# Fitting a nanobody to a RelE/StbE toxin

A protein surface that mixes charged and nonpolar side chains poses a problem of balance: covering a nonpolar group releases water favorably, while covering a charge is costly unless it finds a partner. The site considered here, built from both helix and strand, offered such a mixture. It belonged to a RelE/StbE family mRNA interferase, the toxin of a type II toxin-antitoxin system from Desulfuromonadia.

Target sequence: MSFRIIWHKGALNDLKQLDKPVRGRIFEKVETYLSQNPASIGKPLKENLAGMFRYRYGDYRVIYVLDLTDQTMTILEVGHRRAVYRR

Starting nanobody: QVQLVESGGGSVQAGGSLRLSCAASGYISKFSIIGWFRQAPGKEREGVAALITPIDLTYYADSVKGRFTVSLDNAKNTVYLQMNSLKPEDTALYYCAAKPPDDSVSLDLDDFGYWGQGTQVTVSA

Predicted structure:
């Protein structure tokens, strides 16, 4: 069973900043691929960001949280990978 | 109070085209998602195409990519579904659906709050 996906407003704003083809590919990949096994496909972030996951798509990353009780995932951020040290 | 009314359904032979319309009684540009769903006899309702307005993105089911096009006419408060190269498996009751403005977006069928009554599309071999 795939996870129900919620795109938070911040992630939607991030997507809007991207070129339309990239925006579409990231949206589709999250909806059709990542959602099927988000805890396995993505990687958990460091301990001080416990509960958050990262999925890498080319030069971009997708930051999300999981609610295992409701089987939902909330997409919080979509950004360029160079921002690794800006937490 | 928003009402959605579909029109443009009908019968065509395989390879043909139809254009569905979904007229809204409210400001359609204020919805976060406006989309098309379909339900064939004995099957579950499935998503066909959607306009995700906050990110100006159109999303299509794999089964219709390259054949169907969704578009919006803000002046007429109407969403269209252009269906080309129709196949018998496209036969279904087609619904227009919308989500109200929201801080988040979900394509889950259960999250759509506004539905039309449907328009029938029949594609014969």
């Amino acid at each position: 069973m795939s996870f129900r996906i919620i795109w938070h407003k911040g992630a939607l704003n991030d997507l809007k900043q991207l070129d339309k083809p990239v925006r579409g590919r990231i949206f589709e990949k999250v909806e059709t691929y990542l959602s099927q096994n988000p805890a396995s496909i993505g990687k958990p972030l460091k301990e001080n960001l416990a509960g958050m996951f990262r999925y890498r798509y080319g030069d971009y990353r997708v930051i999300y949280v999981l609610d295992l009780t409701d089987q939902t995932m909330t997409i919080l951020e979509v950004g360029h990978r160079r921002a690794v040290y800006r937490r | 109070q928003v009402q959605l009314v579909e029109s443009g359904g009908g019968s065509v032979q395989a390879g043909g085209s139809l254009r569905l319309s979904c007229a809204a009684s409210g400001y359609i540009s204020k919805f976060s998602i406006i989309g098309w769903f379909r339900q064939a006899p004995g099957k579950e309702r499935e998503g066909v195409a959607a306009l995700i307005t906050p990110i100006d993105l159109t999303y299509y089911a794999d089964s219709v990519k390259g054949r169907f096009t969704v578009s919006l006419d803000n002046a007429k408060n109407t969403v269209y579904l252009q269906m080309n190269s129709l196949k018998p498996e496209d036969t279904a009751l087609y619904y227009c659906a919308a989500k109200p403005p929201d801080d988040s977006v979900s394509l889950d069928l259960d999250d759509f709050g506004y539905w039309g009554q449907g328009t029938q599309v029949t594609v014969s071999a």

None of these binders was made or tested, and both the structures and the binding effects are predictions. Residues are numbered sequentially along each chain, without an antibody numbering scheme. Each trial was compared with the best design up to that point, called the reference.

## CDR2 and the helical face

Trial 1 made the change p.Pro54Val in the binder's CDR2 loop. The starting design had no reliable placement on the target, so Pro54 had no contacts to assign. The predicted effect was positive, and the variant became the reference. Val54 rested against target Leu12. Replacing proline frees the backbone, so either a more adaptable loop or the nonpolar contact may have helped.

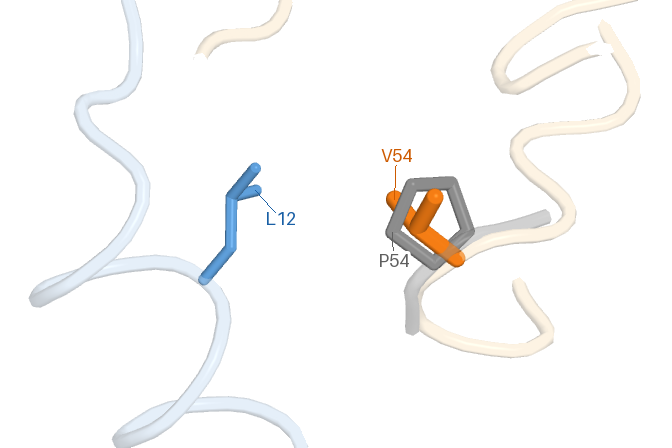
The change p.Pro54Val beside target Leu12, with the old side chain gray, the new one orange and the target's residues blue. Here and below, any dashes link polar atoms that lie close in one sampled model; some don't hold up in repeat predictions, and the text doesn't count them.

Trial 2 combined p.Asp56Asn and p.Leu57Gln. Asp56 had formed a salt bridge and a backbone hydrogen bond with target Lys20, while Leu57 lay against target Lys20, Arg23, Gly24 and Phe27. The predicted loss was large, and both changes were dropped. The binder could no longer be placed reliably. Removing a charge and making a nonpolar contact polar were both plausible causes.

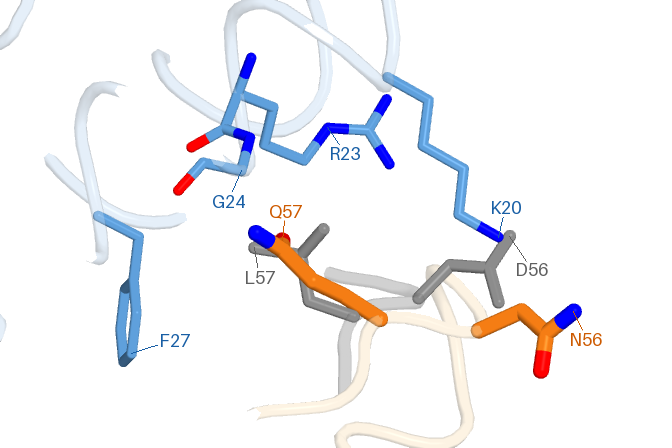
The changes p.Asp56Asn and p.Leu57Gln, overlaid on the reference pose, with target Lys20, Arg23, Gly24 and Phe27.

## The strand and the charged contacts

Trial 3 introduced p.Val105Ile and p.Asp111Ala in CDR3. Val105 had touched target Trp7 and Leu12 and shared a backbone hydrogen bond with Trp7, and Asp111 had made a salt bridge with target Arg4. The pair was predicted to strengthen binding and was kept. Ile105 preserved valine's contacts, perhaps filling the space better with its extra carbon. Ala111 made no lasting contact, but binder Asp110 took over the salt bridge.

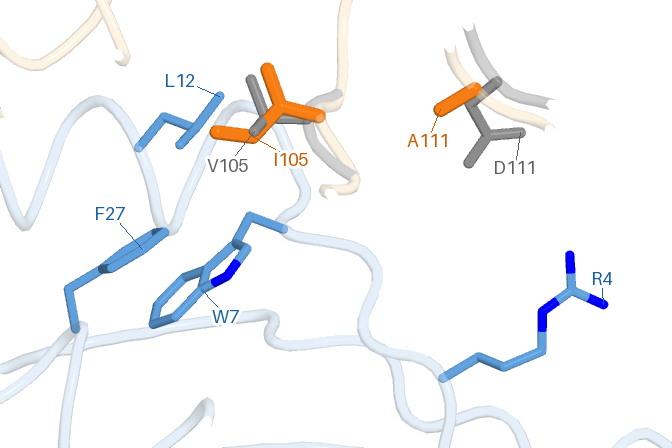
The changes p.Val105Ile and p.Asp111Ala with target Arg4, Trp7, Leu12 and Phe27.

Trial 4 paired p.Asp108Ala with p.Leu109Pro. Asp108 had leaned on target Arg4 and formed a salt bridge with it, whereas Leu109 had no persistent partner. A predicted gain carried both forward. Ala108 still touched Arg4, Pro109 stayed off the target, and binder Tyr59 lost its contact with target Phe27. These contacts did not explain the gain, although proline may have stiffened the loop usefully.

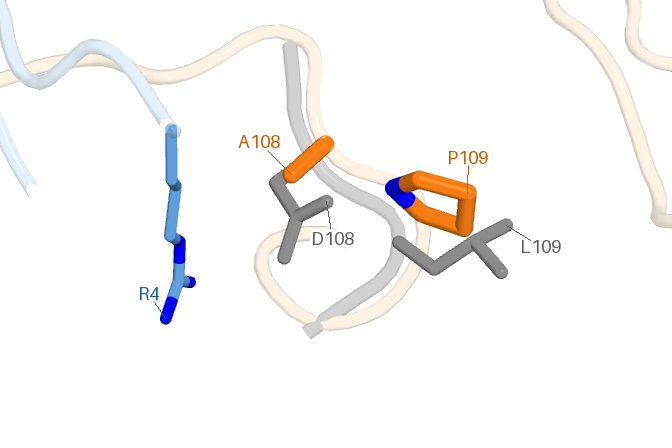
The changes p.Asp108Ala and p.Leu109Pro with target Arg4.

Trial 5 made p.Thr58Glu in CDR2 and p.Gly113Asp in CDR3, at positions that had not steadily touched the target. The predicted effect was positive, and both entered the reference. Glu58 formed a salt bridge with target Lys20, and neighboring binder Tyr59 settled against target Phe27, Glu28 and Glu31. Asp113 found no partner. The new charge pair was the likelier explanation, though neither change was tried alone.

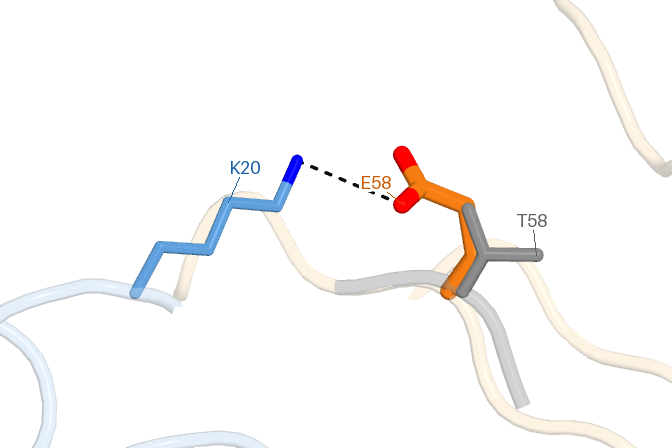
The change p.Thr58Glu with target Lys20.

## Where strand and helix meet

Trial 6 made the single change p.Ser104Thr in CDR3, where serine had only grazed target Ile6, Trp7, His8 and Lys9. Predicted binding was essentially unchanged, so the reference kept serine. Thr104 sat against target Ile6 and His8, but the contact added by one methyl group apparently counted for little here.

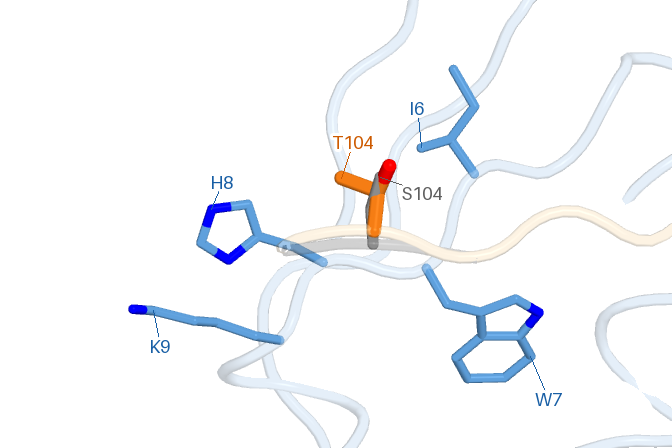
The change p.Ser104Thr with target Ile6, Trp7, His8 and Lys9.

Trial 7 joined p.Ile55Ser with p.Ala111Pro. Ile55 had nestled among target Leu12, Leu15, Lys16 and Phe27, with a backbone hydrogen bond to target Arg23, while Ala111 merely brushed target Arg4. The changes were predicted to weaken binding greatly and were discarded. No dependable pose remained. Small, polar serine probably could not cover this largely nonpolar patch, though proline may also have distorted CDR3.

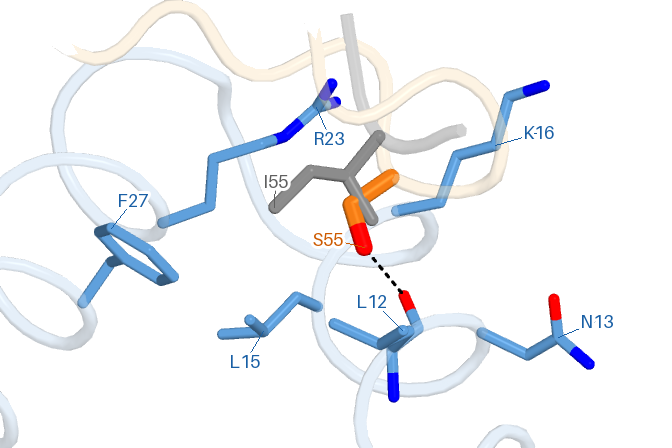
The change p.Ile55Ser with target Leu12, Leu15, Lys16, Arg23 and Phe27.

Trial 8 examined p.Ile105Thr alone. Ile105 had contacted target Trp7 and Leu12 while pairing with the Trp7 backbone. The result was a predicted loss, and isoleucine stayed. Thr105 retained the hydrogen bond and the Leu12 contact but no longer packed against Trp7. Since valine, of similar size, had managed that packing, threonine's polar hydroxyl was the likely difficulty.

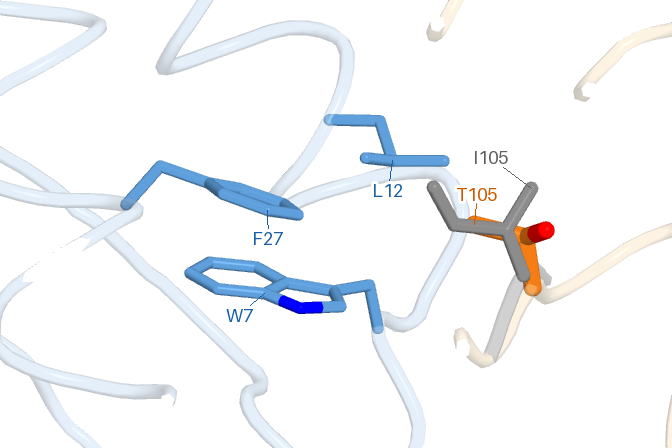
The change p.Ile105Thr with target Trp7, Leu12 and Phe27.

Trial 9 combined p.Ile55Tyr, p.Asp56Tyr, p.Leu57Arg and p.Ile105Gly. In that order, the old residues had engaged the target's patch around Leu12 and Phe27, its Lys20, its Gly24 and Phe27, and its Trp7 and Leu12. The predicted effect was strongly negative, leaving the reference in place. The variant had no trustworthy pose. Crowding, a lost salt bridge, arginine near a basic surface and a missing side chain could each have contributed.

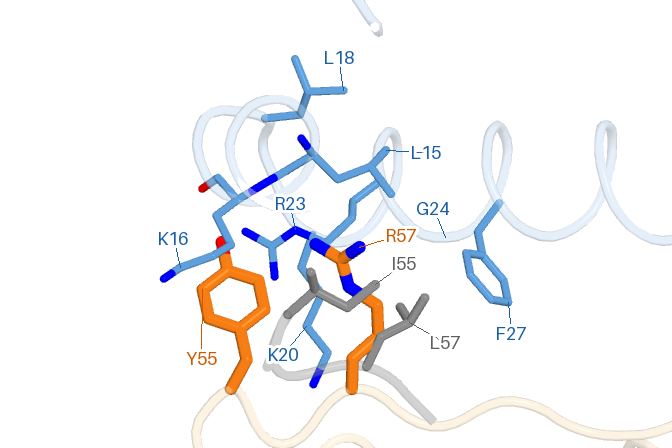
The changes p.Ile55Tyr and p.Leu57Arg, overlaid on the reference pose, with target Leu15, Lys16, Lys20, Arg23, Gly24 and Phe27.

Trial 10 made p.Asp56Gln and p.Asp103Gln. Asp56 had paired its charge with target Lys20, and Asp103 had shared a backbone hydrogen bond with target Lys9. The pair was predicted to weaken binding and was not retained. Gln103 kept its bond, which needed no particular side chain, but Gln56 only skimmed target Lys20 and Arg23. The missing salt bridge was the most apparent cause, although its effect was not isolated.

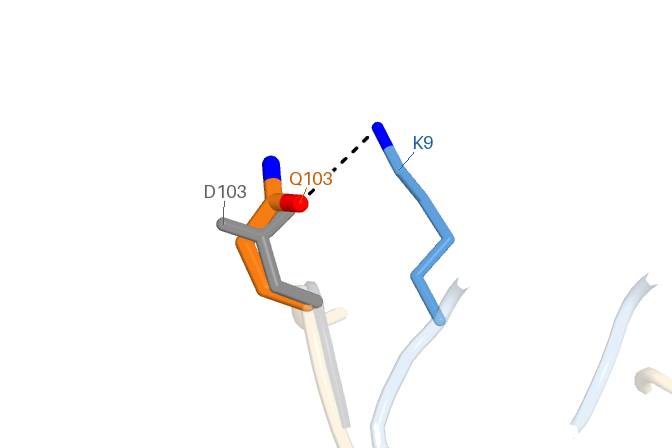
The change p.Asp103Gln with target Lys9.

Trial 11 combined p.Lys99Gln with p.Ser104Thr in CDR3. Lys99 had lacked a stable contact, and Ser104 had lightly touched the target from Ile6 to Lys9. A predicted gain made this the reference. Thr104 lay against target Ile6, Trp7 and His8, while Gln99 remained unengaged. Because threonine alone had been neutral on the same reference, Gln99 presumably contributed indirectly, by itself or together with Thr104.

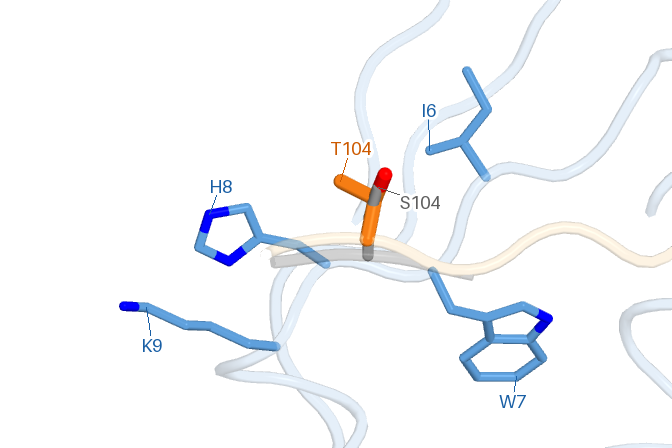
The change p.Ser104Thr alongside target Ile6, Trp7, His8 and Lys9.

## The surface around target Phe27

Trial 12 brought together p.Ile55Trp, p.Leu57Phe, p.Ile105Thr and p.Ala108Thr. Ile55 and Leu57 had covered target Phe27 and nearby helical residues, Ile105 had touched target Trp7 and Leu12, and Ala108 had met target Arg4. The predicted loss was severe, and all four were dropped. The binder had no reliable position. The aromatic rings may have been too bulky, but Thr105, already unfavorable alone, complicated that reading.

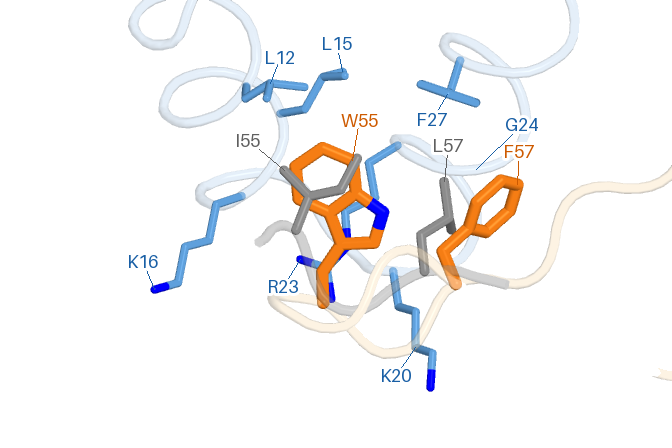
The changes p.Ile55Trp and p.Leu57Phe with target Leu12, Leu15, Lys16, Lys20, Arg23, Gly24 and Phe27.

Trial 13 made p.Ile33Val in CDR1, p.Thr53Leu in CDR2, and p.Pro100Lys and p.Leu107Ile in CDR3. Only Leu107 had steadily touched the target, at Phe27 and Glu31. The set was predicted to strengthen binding and was adopted. Ile107 kept both contacts, the other three made none, and binder Ile55 gained packing against target Arg23. The loops may have adjusted subtly, but no single change could be credited.

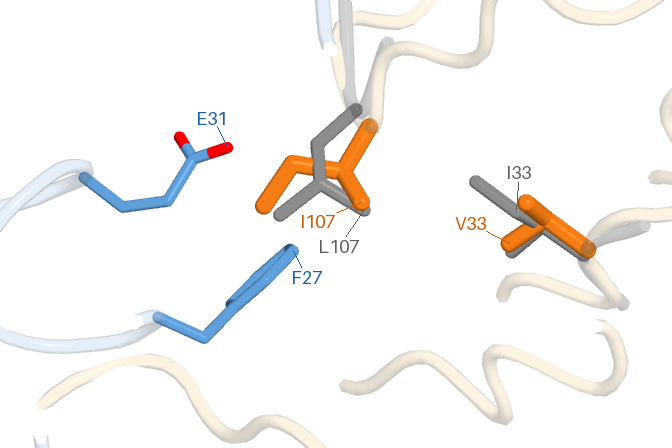
The changes p.Leu107Ile and p.Ile33Val with target Phe27 and Glu31.

Trial 14 paired p.Ile52Phe in CDR2 with p.Ile107Gly. Both isoleucines had rested on target Phe27, and Ile107 also on target Glu31. A large predicted loss ruled the pair out. Phe52 still met Phe27, but Gly107 only grazed target Ile5. Binder Ile55 traded packing on target Arg23 for Leu15, and binder Ser106 gained contact with target Ile6. Binder Asp56 lost its backbone bond to target Arg23, and binder Glu58 its salt bridge to target Lys20. Emptying one position while enlarging another may have shifted CDR2.

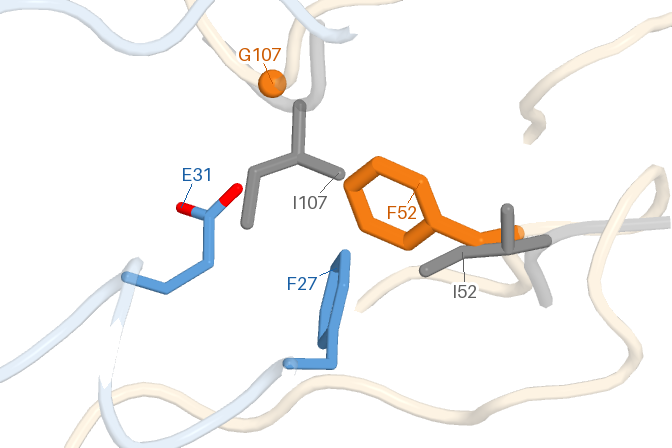
The changes p.Ile107Gly and p.Ile52Phe with target Phe27 and Glu31.

Trial 15 introduced p.Leu57Gly and p.Ile107Glu. Leu57 had covered target Arg23, Gly24 and Phe27, and Ile107 had covered target Phe27 and Glu31. The predicted effect was sharply negative, and neither was kept. Gly57 lost steady contact, while Glu107 left Phe27 and pressed a like charge against Glu31. Binder Val54 and Ile55 gained contacts with target Leu12 and Leu15, respectively, but the CDR2 interactions lost in trial 14 vanished again. Repulsion and poorer coverage of Phe27 were both likely costs.

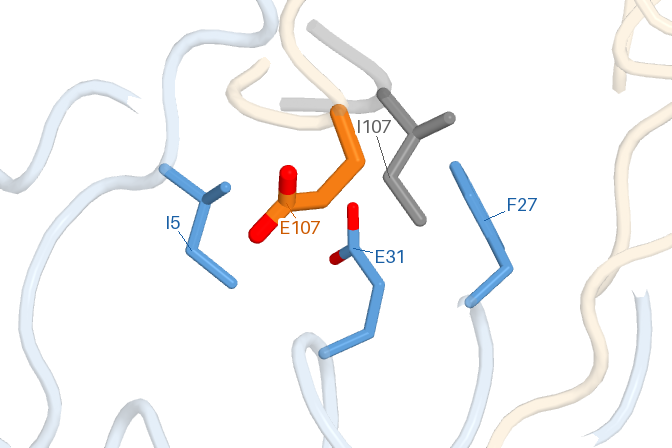
The change p.Ile107Glu with target Ile5, Phe27 and Glu31.

Trial 16 combined p.Ile52Phe with p.Ile107Val, again replacing two isoleucines that touched target Phe27. The changes were predicted to weaken binding greatly, so the reference stood. Phe52 kept its contact, while Val107 scarcely reached target Glu31. Binder Ile55 gained target Leu15, and the same CDR2 interactions with target Arg23 and Lys20 disappeared. Valine may have been too short or phenylalanine too large, and no trial separated these possibilities.

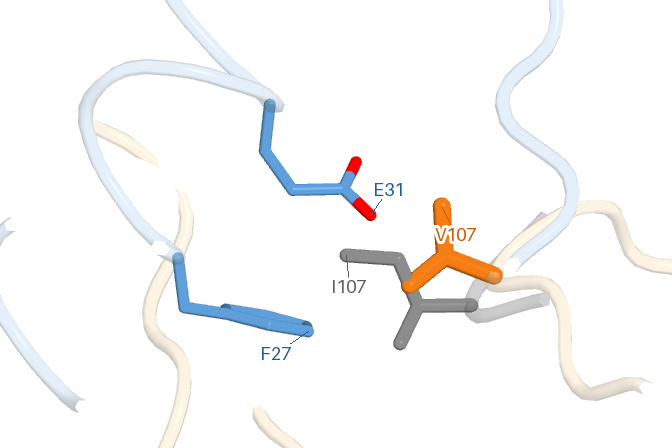
The change p.Ile107Val with target Phe27 and Glu31.

## The whole interface

The best design was the reference established in trial 13, with a confidently modelled interface and a large predicted gain over the start.

Final sequence: QVQLVESGGGSVQAGGSLRLSCAASGYISKFSVIGWFRQAPGKEREGVAALILVIDLEYYADSVKGRFTVSLDNAKNTVYLQMNSLKPEDTALYYCAAQKPDDTISIAPDAFDYWGQGTQVTVSA

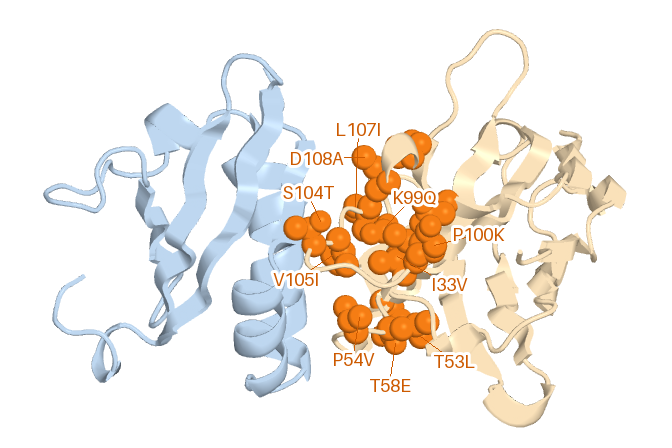
The final complex, with the target pale blue, the binder pale orange and side chains that differ from the start as orange spheres.

On the helical face, the predictions favored medium-sized aliphatic side chains around target Phe27, supplied by binder Ile52, Ile55, Leu57 and Ile107 and joined by the ring of Tyr59. Along the strand, they favored binder Ile105 against target Trp7 and Leu12, with hydrogen bonds from binder positions 103, 105 and 106 to the target backbone. Complementary charges completed the modelled interface: binder Asp56 and Glu58 met target Lys20, binder Asp110 met target Arg4, and framework Lys65 met target Glu28, although framework Asp62 left a like charge close to that glutamate.

The predictions disfavored threonine at binder position 105. They also went against variants that removed the charge at 56, put an acid at 107 beside target Glu31, or made the aliphatic positions smaller, polar or aromatic, though those lessons rested on combined changes.